Side-chain edits in a minibinder against a Streptomyces primase/polymerase domain protein

The target is a DNA primase/polymerase bifunctional N-terminal domain-containing protein from Streptomyces.

Target sequence: MTMPTTTEPRRHTFAPTPSPAPRTLVDRVRDLQGPRSGGWALVPLGGPLFDAVITAGGETGRRVIARMDEIERAGLGAQGPACGPVVEDPDRGWLIWLVPPGTSERWRPHGEVACLGRPHVLFLPPLTRTRPPGVFWRRRLHGDRLVSPASLYDLFSLDRVPGEGRDAFR

Starting binder sequence: YDYKELKGQIITFTLEKKDFKNDSLEEVEEAYYEFVDFFKEQYDIDEKEFEKGAKLALKEVIKLYKKYKKTGTLPPQYKFYLER

Predicted structure:
């Protein structure tokens, strides 16, 4: 009978807490939430977590969210968020799309769409805050999932001639 | 984090939280102090580095606010916060 290999501590069913490196993005954001802030997290952009794309809310924003939901539905429709993560600030009329780190260095600004990286920060609401008033998660943060910048860029209109006055704004 | 990055983060948080057009200097300073308290809580950073970054950020925030009230402008890296 080989039953009592119990002299091996490494075979126990619980493991020591691993290093923080394997934590998901949602766990890392949760680590930044503070009790003094009521669970809000201050997240520096341009670091390892994400950058942000800021777009107008309203009808255009809702259409883009719906379209991004469609793009993601095959992967996650039954069990997870449709698209995301997206934070809304209704007082400013912003949608804040969390995109992969470094996106701000590759994003070509035009029109009304900004992509923010260093040294900007986001002050993100508690992960459970999913309704107004104030800033809230219109699409929740799950696991390591971030918004595809290419998909998002393709969905916003470029019907103006955005490049003609670009250097005039320097 | 070093003090230079913290300075930038404190400045941009303050600009994100406050509306220089409608808020008083005292209200802008309240957001700055709230941020400073919040940053200390969130990050393992040397106390001297934090104090240095925070002190420089406050001086810059006051300077930016006063410049905005006088001229209606901010430096290019901060213009985004005026245009919403």
């Amino acid at each position: 009978m080989t039953m009592p290999t119990t002299t091996e501590p490494r075979r126990h069913t619980f493991a020591p807490t691993p290093s923080p490196a394997p934590r998901t993005l949602v766990d890392r954001v949760r680590d930044l939430q503070g009790p003094r802030s009521g669970g809000w997290a201050l997240v520096p952009l341009g670091g390892p977590l994400f950058d942000a794309v800021i777009t107008a809310g309203g009808e255009t924003g809702r259409r883009v969210i719906a379209r991004m939901d469609e793009i993601e539905r095959a992967g996650l429709g039954a069990q997870g968020p449709a698209c995301g993560p997206v934070v809304e600030d209704p007082d400013r009329g912003w949608l804040i799309w969390l995109v992969p780190p470094g996106t701000s260095e590759r994003w070509r600004p035009h029109g009304e769409v900004a992509c923010l990286g260093r040294p900007h920060v986001l002050f993100l609401p508690p992960l459970t805050r999913t309704r107004p008033p104030g800033v809230f998660w219109r699409r929740r943060l799950h696991g390591d999932r971030l918004v595809s910048p290419a998909s998002l860029y393709d969905l916003f209109s470029l019907d103006r001639v955005p490049g003609e006055g670009r250097d005039a704004f320097r | 984090y070093d003090y230079k990055e913290l300075k930038g983060q404190i400045i941009t948080f303050t600009l994100e939280k406050k509306d220089f057009k409608n808020d008083s200097l005292e209200e802008v300073e309240e957001a700055y102090y709230e941020f400073v308290d919040f940053f200390k809580e969130q990050y393992d950073i040397d106390e001297k580095e934090f104090e240095k970054g925070a002190k420089l950020a406050l001086k810059e925030v006051i300077k930016l606010y006063k410049k905005y009230k006088k001229t209606g402008t901010l430096p290019p890296q901060y213009k985004f916060y005026l245009e919403r």

All structures and binding changes here are computed predictions, not measurements.

Round 1 puts E16->A + F35->K + F39->D into the starting binder, and the variant looks like a much worse binder in the prediction. Binder F35 and F39, on helix 2, lie against target L42, and the backbone of binder E16, on helix 1, hydrogen bonds to target R92. The variant has no reliable pose. Placing charges against a leucine is a plausible cause, although the edits are not tested separately.

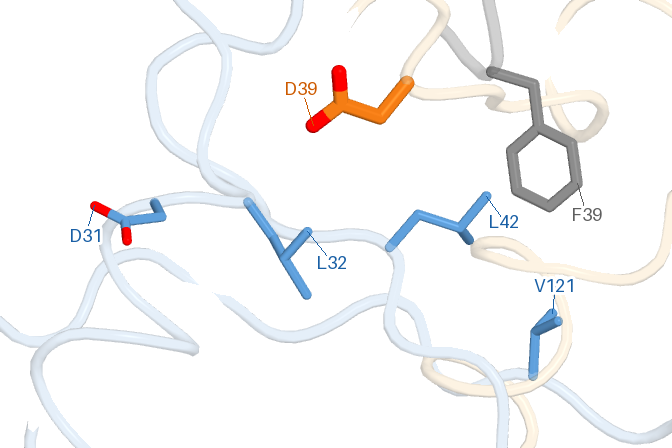
F39->D laid onto the earlier pose, with the old side chain gray, the new one orange, and target D31, L32, L42 and V121 blue. Dashes in these pictures mark polar contacts in a single prediction; only those that persist from model to model count as bonds in the text.

Round 2 is T12->I + E41->A, and its predicted effect on binding is a large reduction. Binder T12, on helix 1, hydrogen bonds to the backbone of target P119 and touches target H120, while binder E41, on helix 2, rests against target R36. Isoleucine has no hydroxyl and alanine has little reach, so either edit could explain why no convincing complex forms.

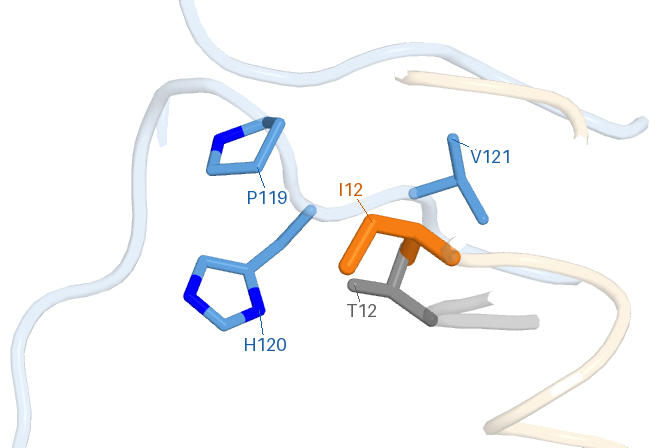
T12->I beside target P119, H120 and V121.

In round 3, when you put T12->F + F13->A + Y81->F into the binder, predicted affinity falls steeply. The edits remove the hydroxyl of binder T12, the ring that binder F13 sets against target L42, V121 and F123, and the hydroxyl of binder Y81, a helix 4 residue that hydrogen bonds to target H120. With no trustworthy pose to inspect, the blame cannot be divided.

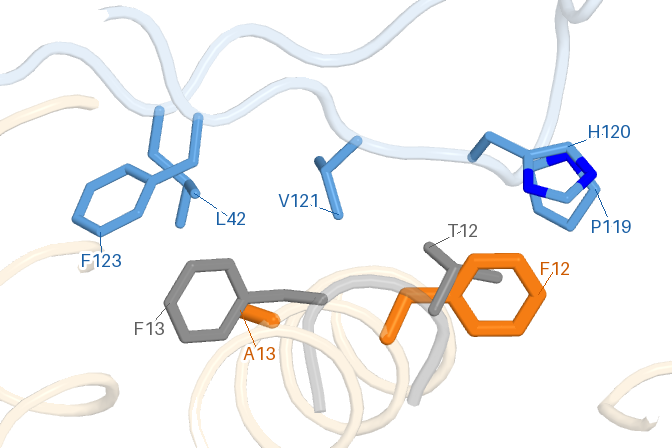
T12->F + F13->A with target L42, P119, H120, V121 and F123.

In round 4, E83->S, placed in the running best, shifts predicted binding very favorably. Position 83 lies in the binder's C-terminal loop, and neither side chain keeps a steady contact with the target. Elsewhere, binder Q42 gains a hydrogen bond to the backbone of target L32, and binder Y43 settles against that leucine. The effect appears indirect, and the contacts do not show how it arises. S83 is carried forward.

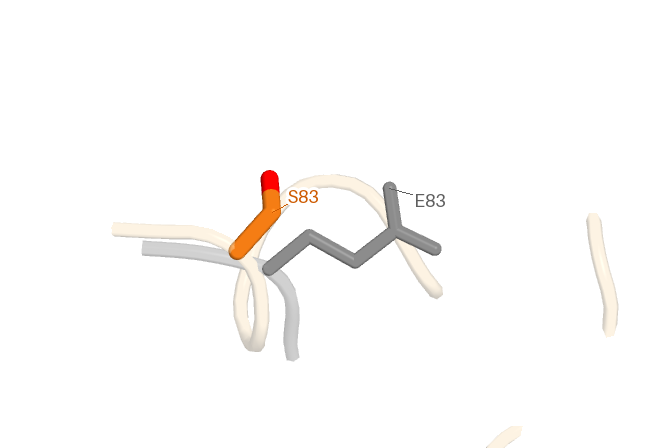
E83->S, with no target residue near enough to draw.

Round 5 tries L15->A, which is modelled as a far worse binder than the running best. Binder L15, on helix 1, hydrogen bonds to target R92 through its backbone, and the variant cannot be placed with confidence. Alanine has the same backbone, so that bond alone does not explain the loss. The leucine side chain may help hold this part of the binder in shape.

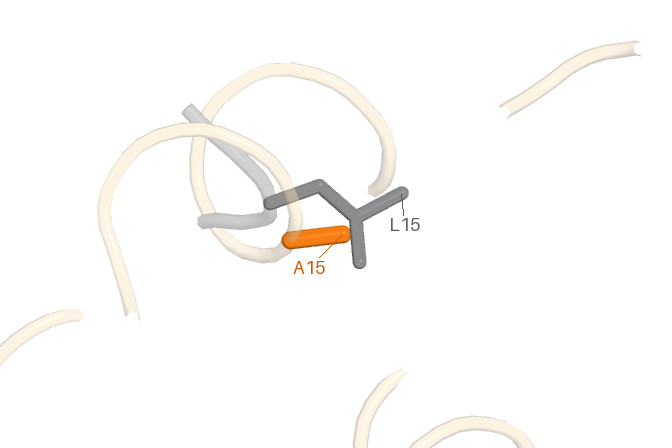
L15->A laid onto the earlier pose, with no target residue close enough to show.

Round 6 is E5->F, and what it does to computed binding is reduce it sharply. Binder E5, on helix 1, lies along target R118 and forms a salt bridge with it. Phenylalanine finds no lasting partner, and the binder adopts a different pose. The charge pair probably helps position this end of the helix.

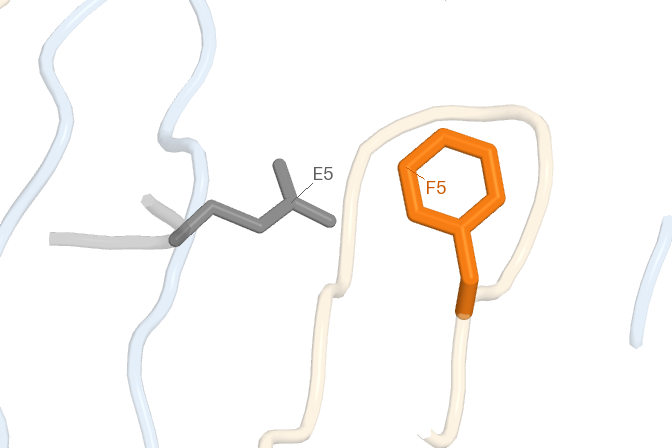
E5->F, with the old binder laid onto the new pose and no target residue within drawing range.

In round 7, when you introduce Y1->I + E5->D, expected affinity drops a long way. Binder Y1, in the N-terminal loop, rests on target P44, and isoleucine loses that contact. Binder D5 keeps the salt bridge to target R118 but, being one carbon shorter, no longer lies along the arginine. Binder Y43 also leaves target L32. Keeping the charge is apparently not enough to offset the lost packing.

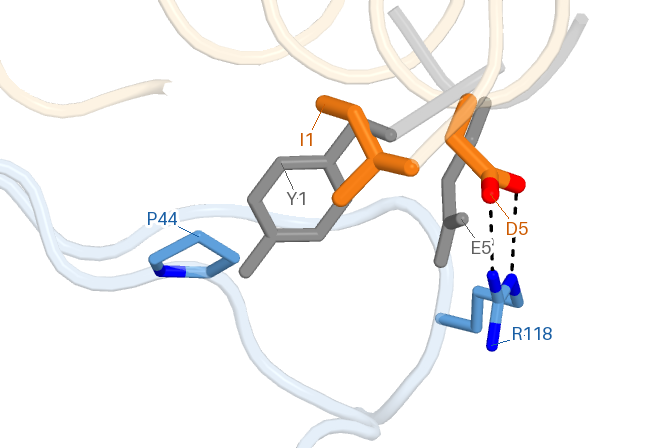
Y1->I + E5->D with target P44 and R118.

In round 8, E16->Y + F80->I shifts modelled binding favorably. Binder Y16 keeps the backbone hydrogen bond to target R92, adds a hydrogen bond to target D89, and lays its ring against target R92 and W94. Tyrosine plausibly suits a patch where glutamate would bring a negative charge near an aspartate. On helix 4, binder I80 retains target I54, W94 and A114 but gives up L116.

The pose moves as well. Binder Y81 picks up target R92 and W94, binder F38 trades target R36 for L42, and binder T12 and F35 lose their respective contacts with target P119 and L42. Neither edit can be credited alone, and both are carried forward.

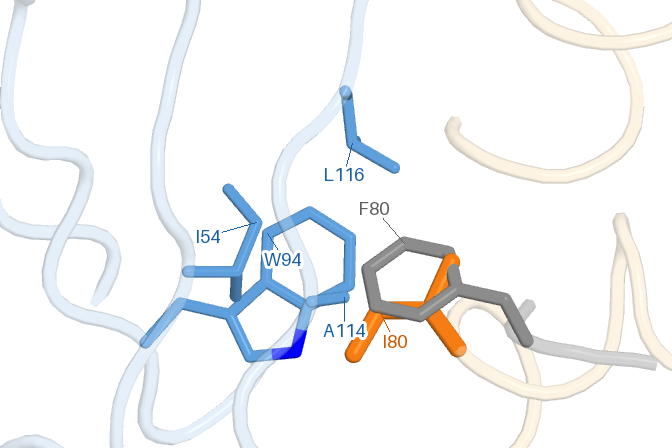
F80->I among target I54, W94, A114 and L116.

Round 9 brings F13->G + F35->V + Y43->H, and the prediction makes it a better binder than the running best. Binder G13 only grazes target V121 and F123, but the pose adjusts so that binder V35 and Y16 meet target F123. Binder Y43, in the loop after helix 2, was only brushing the target, whereas histidine sits against target L32 and P44 and hydrogen bonds to the backbone of target L42.

Binder T12 also regains its bond to target P119, and binder Q9 reaches that proline, while binder Q42 and I80 lose some packing. Removing bulky rings may let the helices seat differently, but the gain belongs to the set. All three edits join the running best.

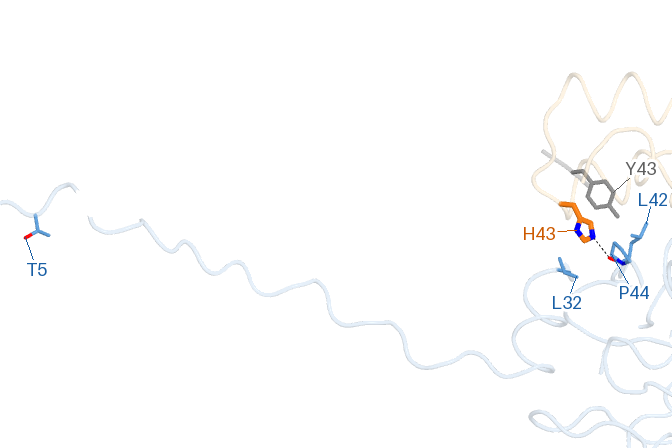
Y43->H with target T5, L32, L42 and P44.

Round 10 is Y1->V, and its expected effect is to reduce binding. Valine makes no steady contact where binder Y1 lay on target P44. Aromatic rings often stack well on proline, and a shorter branched side chain probably cannot reach it, which also fits the isoleucine in round 7.

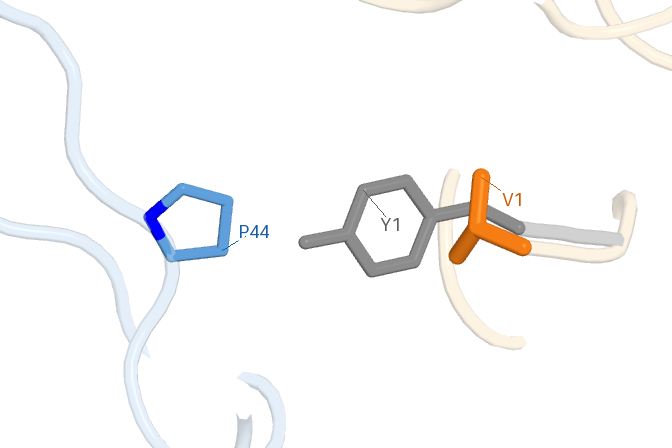
Y1->V next to target P44.

In round 11, when you put Y16->Q + I80->F into the binder, computed affinity falls. Binder Q16 hydrogen bonds to the backbones of target V121 and F123, but loses the bond to target D89 and the packing against target R92 and W94. Binder F80 adds target A114, while binder Y81 loses its backbone bond to target R92. The new contacts seem not to repay the lost ones, although neither edit is isolated.

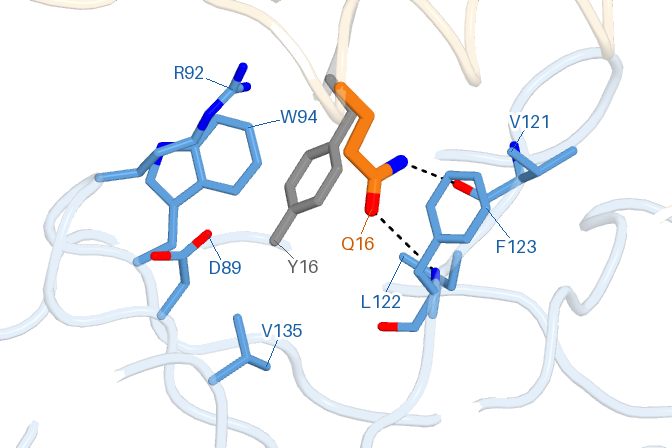
Y16->Q with target D89, R92, W94, V121, L122, F123 and V135.

In round 12, E5->D + Y16->Q + I80->F, placed in the running best, shifts predicted binding very unfavorably. The pose moves, binder D5 loses target R118 altogether, binder Q16 keeps only its backbone bond to target R92, and binder F80 misses target I54. Only E5->D separates this variant from round 11, so the deeper loss suggests that the length of glutamate matters as well as its charge.

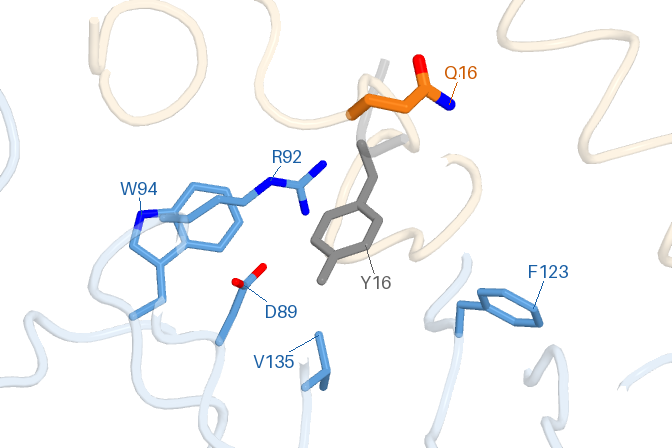
Y16->Q with target D89, R92, W94, F123 and V135.

Round 13 tests L15->V + F38->L, which looks like a worse binder than the running best in the model. Binder F38, on helix 2, spans target S37, W40, L42 and F123, and leucine reaches only L42 and F123. Binder V15 hardly meets target R92, and nearby hydrogen bonds from binder Y16 and Y81 disappear. Reduced coverage at 38 and valine's poorer fit in a helix could both contribute.

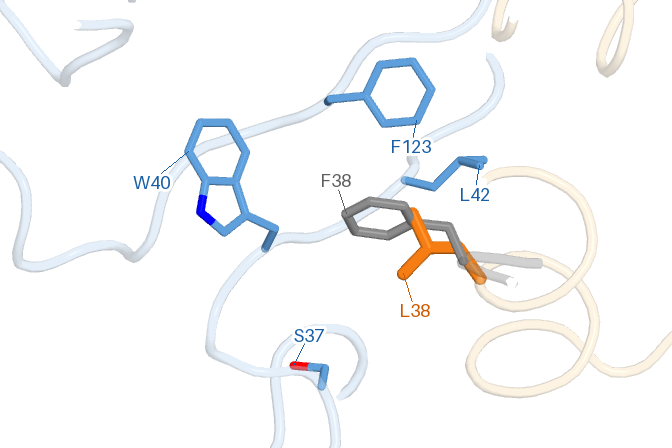
F38->L against target S37, W40, L42 and F123.

Round 14 is F38->M, and what it does to predicted binding is essentially nothing. Methionine covers the same target S37, W40, L42 and F123, and binder E41 gains a contact with target G34. A long, flexible hydrophobic side chain can apparently stand in for the ring, so reach may matter more than aromaticity. The running best keeps F38.

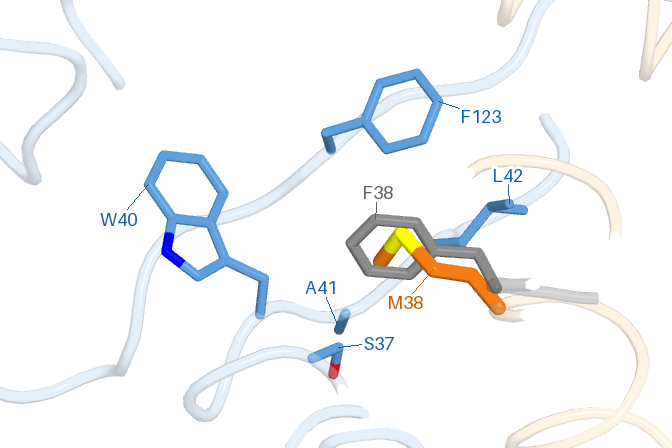
F38->M against target S37, W40, A41, L42 and F123.

In round 15, when you make T12->V, modelled affinity falls sharply. Valine is nearly the same shape as threonine and still touches target H120, but it cannot hydrogen bond to the backbone of target P119. Binder E5 and Y16 lose contacts too. This points to the hydroxyl, consistent with rounds 2 and 3. Round 8 improved while losing that bond, however, so the wider loosening of helix 1 may be part of the cost.

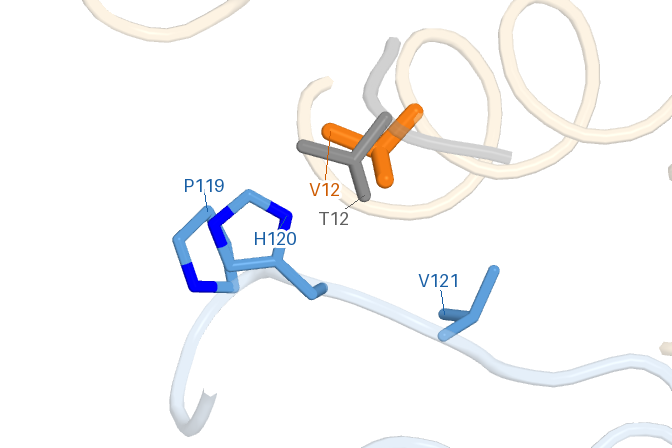
T12->V beside target P119, H120 and V121.

In round 16, F39->L shifts expected binding unfavorably. Binder F39 bridges target L42 and P44, while leucine holds only L42. Binder F38 and E41 make some new contacts, but binder Q9 leaves target P119 and binder Y16 loses target D89. Hydrophobicity alone seems insufficient here without the span of the ring.

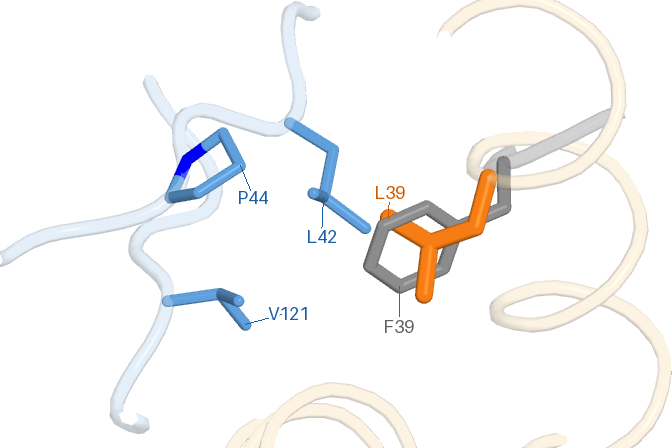
F39->L with target L42, P44 and V121.

Round 17 tries Y81->H, which is predicted to be a much worse binder than the running best. Binder Y81 lies against target W94 and H120, hydrogen bonds to that histidine, and bonds through its backbone to target R92. Binder H81 merely skims target H120, and binder L15, Y16 and Q42 lose hydrogen bonds. Histidine is aromatic and polar too, but probably too short for this site.

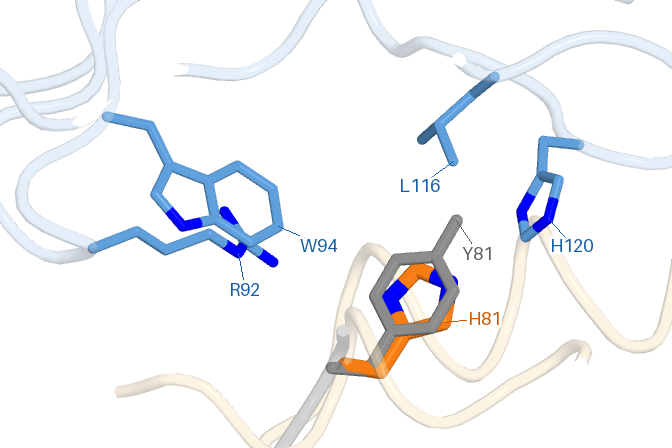
Y81->H with target R92, W94, L116 and H120.

Round 18 is Y81->V, and its computed effect is a large reduction in binding. Valine makes only glancing contact with target A114, and the pose moves. Binder L82 finds target I54 and T55, but binder L15 and Y16 lose their respective bonds to target R92 and D89. As with histidine, the smaller side chain seems unable to secure this region.

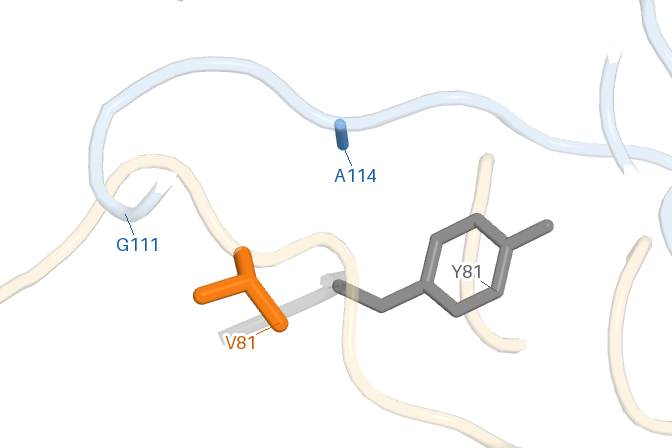
Y81->V with target G111 and A114, the old binder laid onto the new pose.

The overall best is the round 9 design, which carries F13->G + E16->Y + F35->V + Y43->H + F80->I + E83->S. It is predicted to bind far better than the start, and its interface is modelled with confidence.

Final binder sequence: YDYKELKGQIITGTLYKKDFKNDSLEEVEEAYYEVVDFFKEQHDIDEKEFEKGAKLALKEVIKLYKKYKKTGTLPPQYKIYLSR

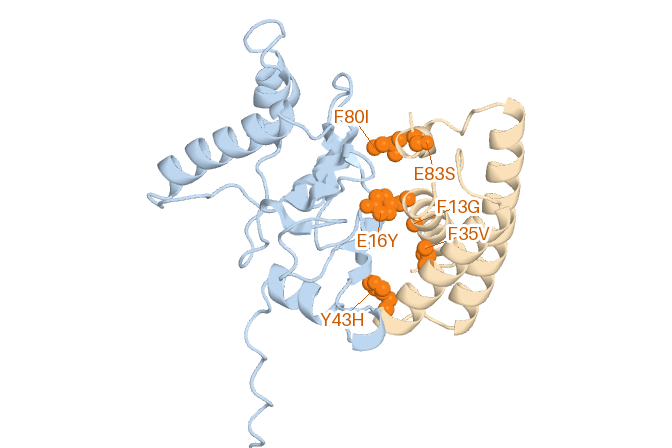
The whole final complex, with the target pale blue, the binder pale orange, and side chains that differ from the start as orange spheres.

The predictions favor a binder that covers the target's exposed hydrophobic residues and reaches the polar groups beside them. Along target R118 to H120, that means glutamate at binder position 5, for both charge and length, and threonine at 12, for a hydroxyl that can meet the target backbone. Around target D89, R92, W94 and H120, they favor tyrosines at binder 16 and 81, which can pack and hydrogen bond at once, with leucine at 15 and isoleucine at 80. The support for binder Y16 and I80 comes only as a pair.

Across target L32, L42, P44 and F123, the predictions favor tyrosine at binder 1, phenylalanine at 39, and a long hydrophobic side chain at 38, either phenylalanine or methionine. Binder Q42 and H43 supply hydrogen bonds to the target backbone. Bulk is not needed everywhere, since small residues at binder 13 and 35 do well together with H43, and serine is strongly preferred over glutamate at 83 despite making no steady contact.

The edits to avoid, on these predictions, are those that shorten binder positions 1, 5, 15, 39 or 81, remove the charge at 5 or the hydroxyl at 12, or, less certainly, put charged side chains against target L42.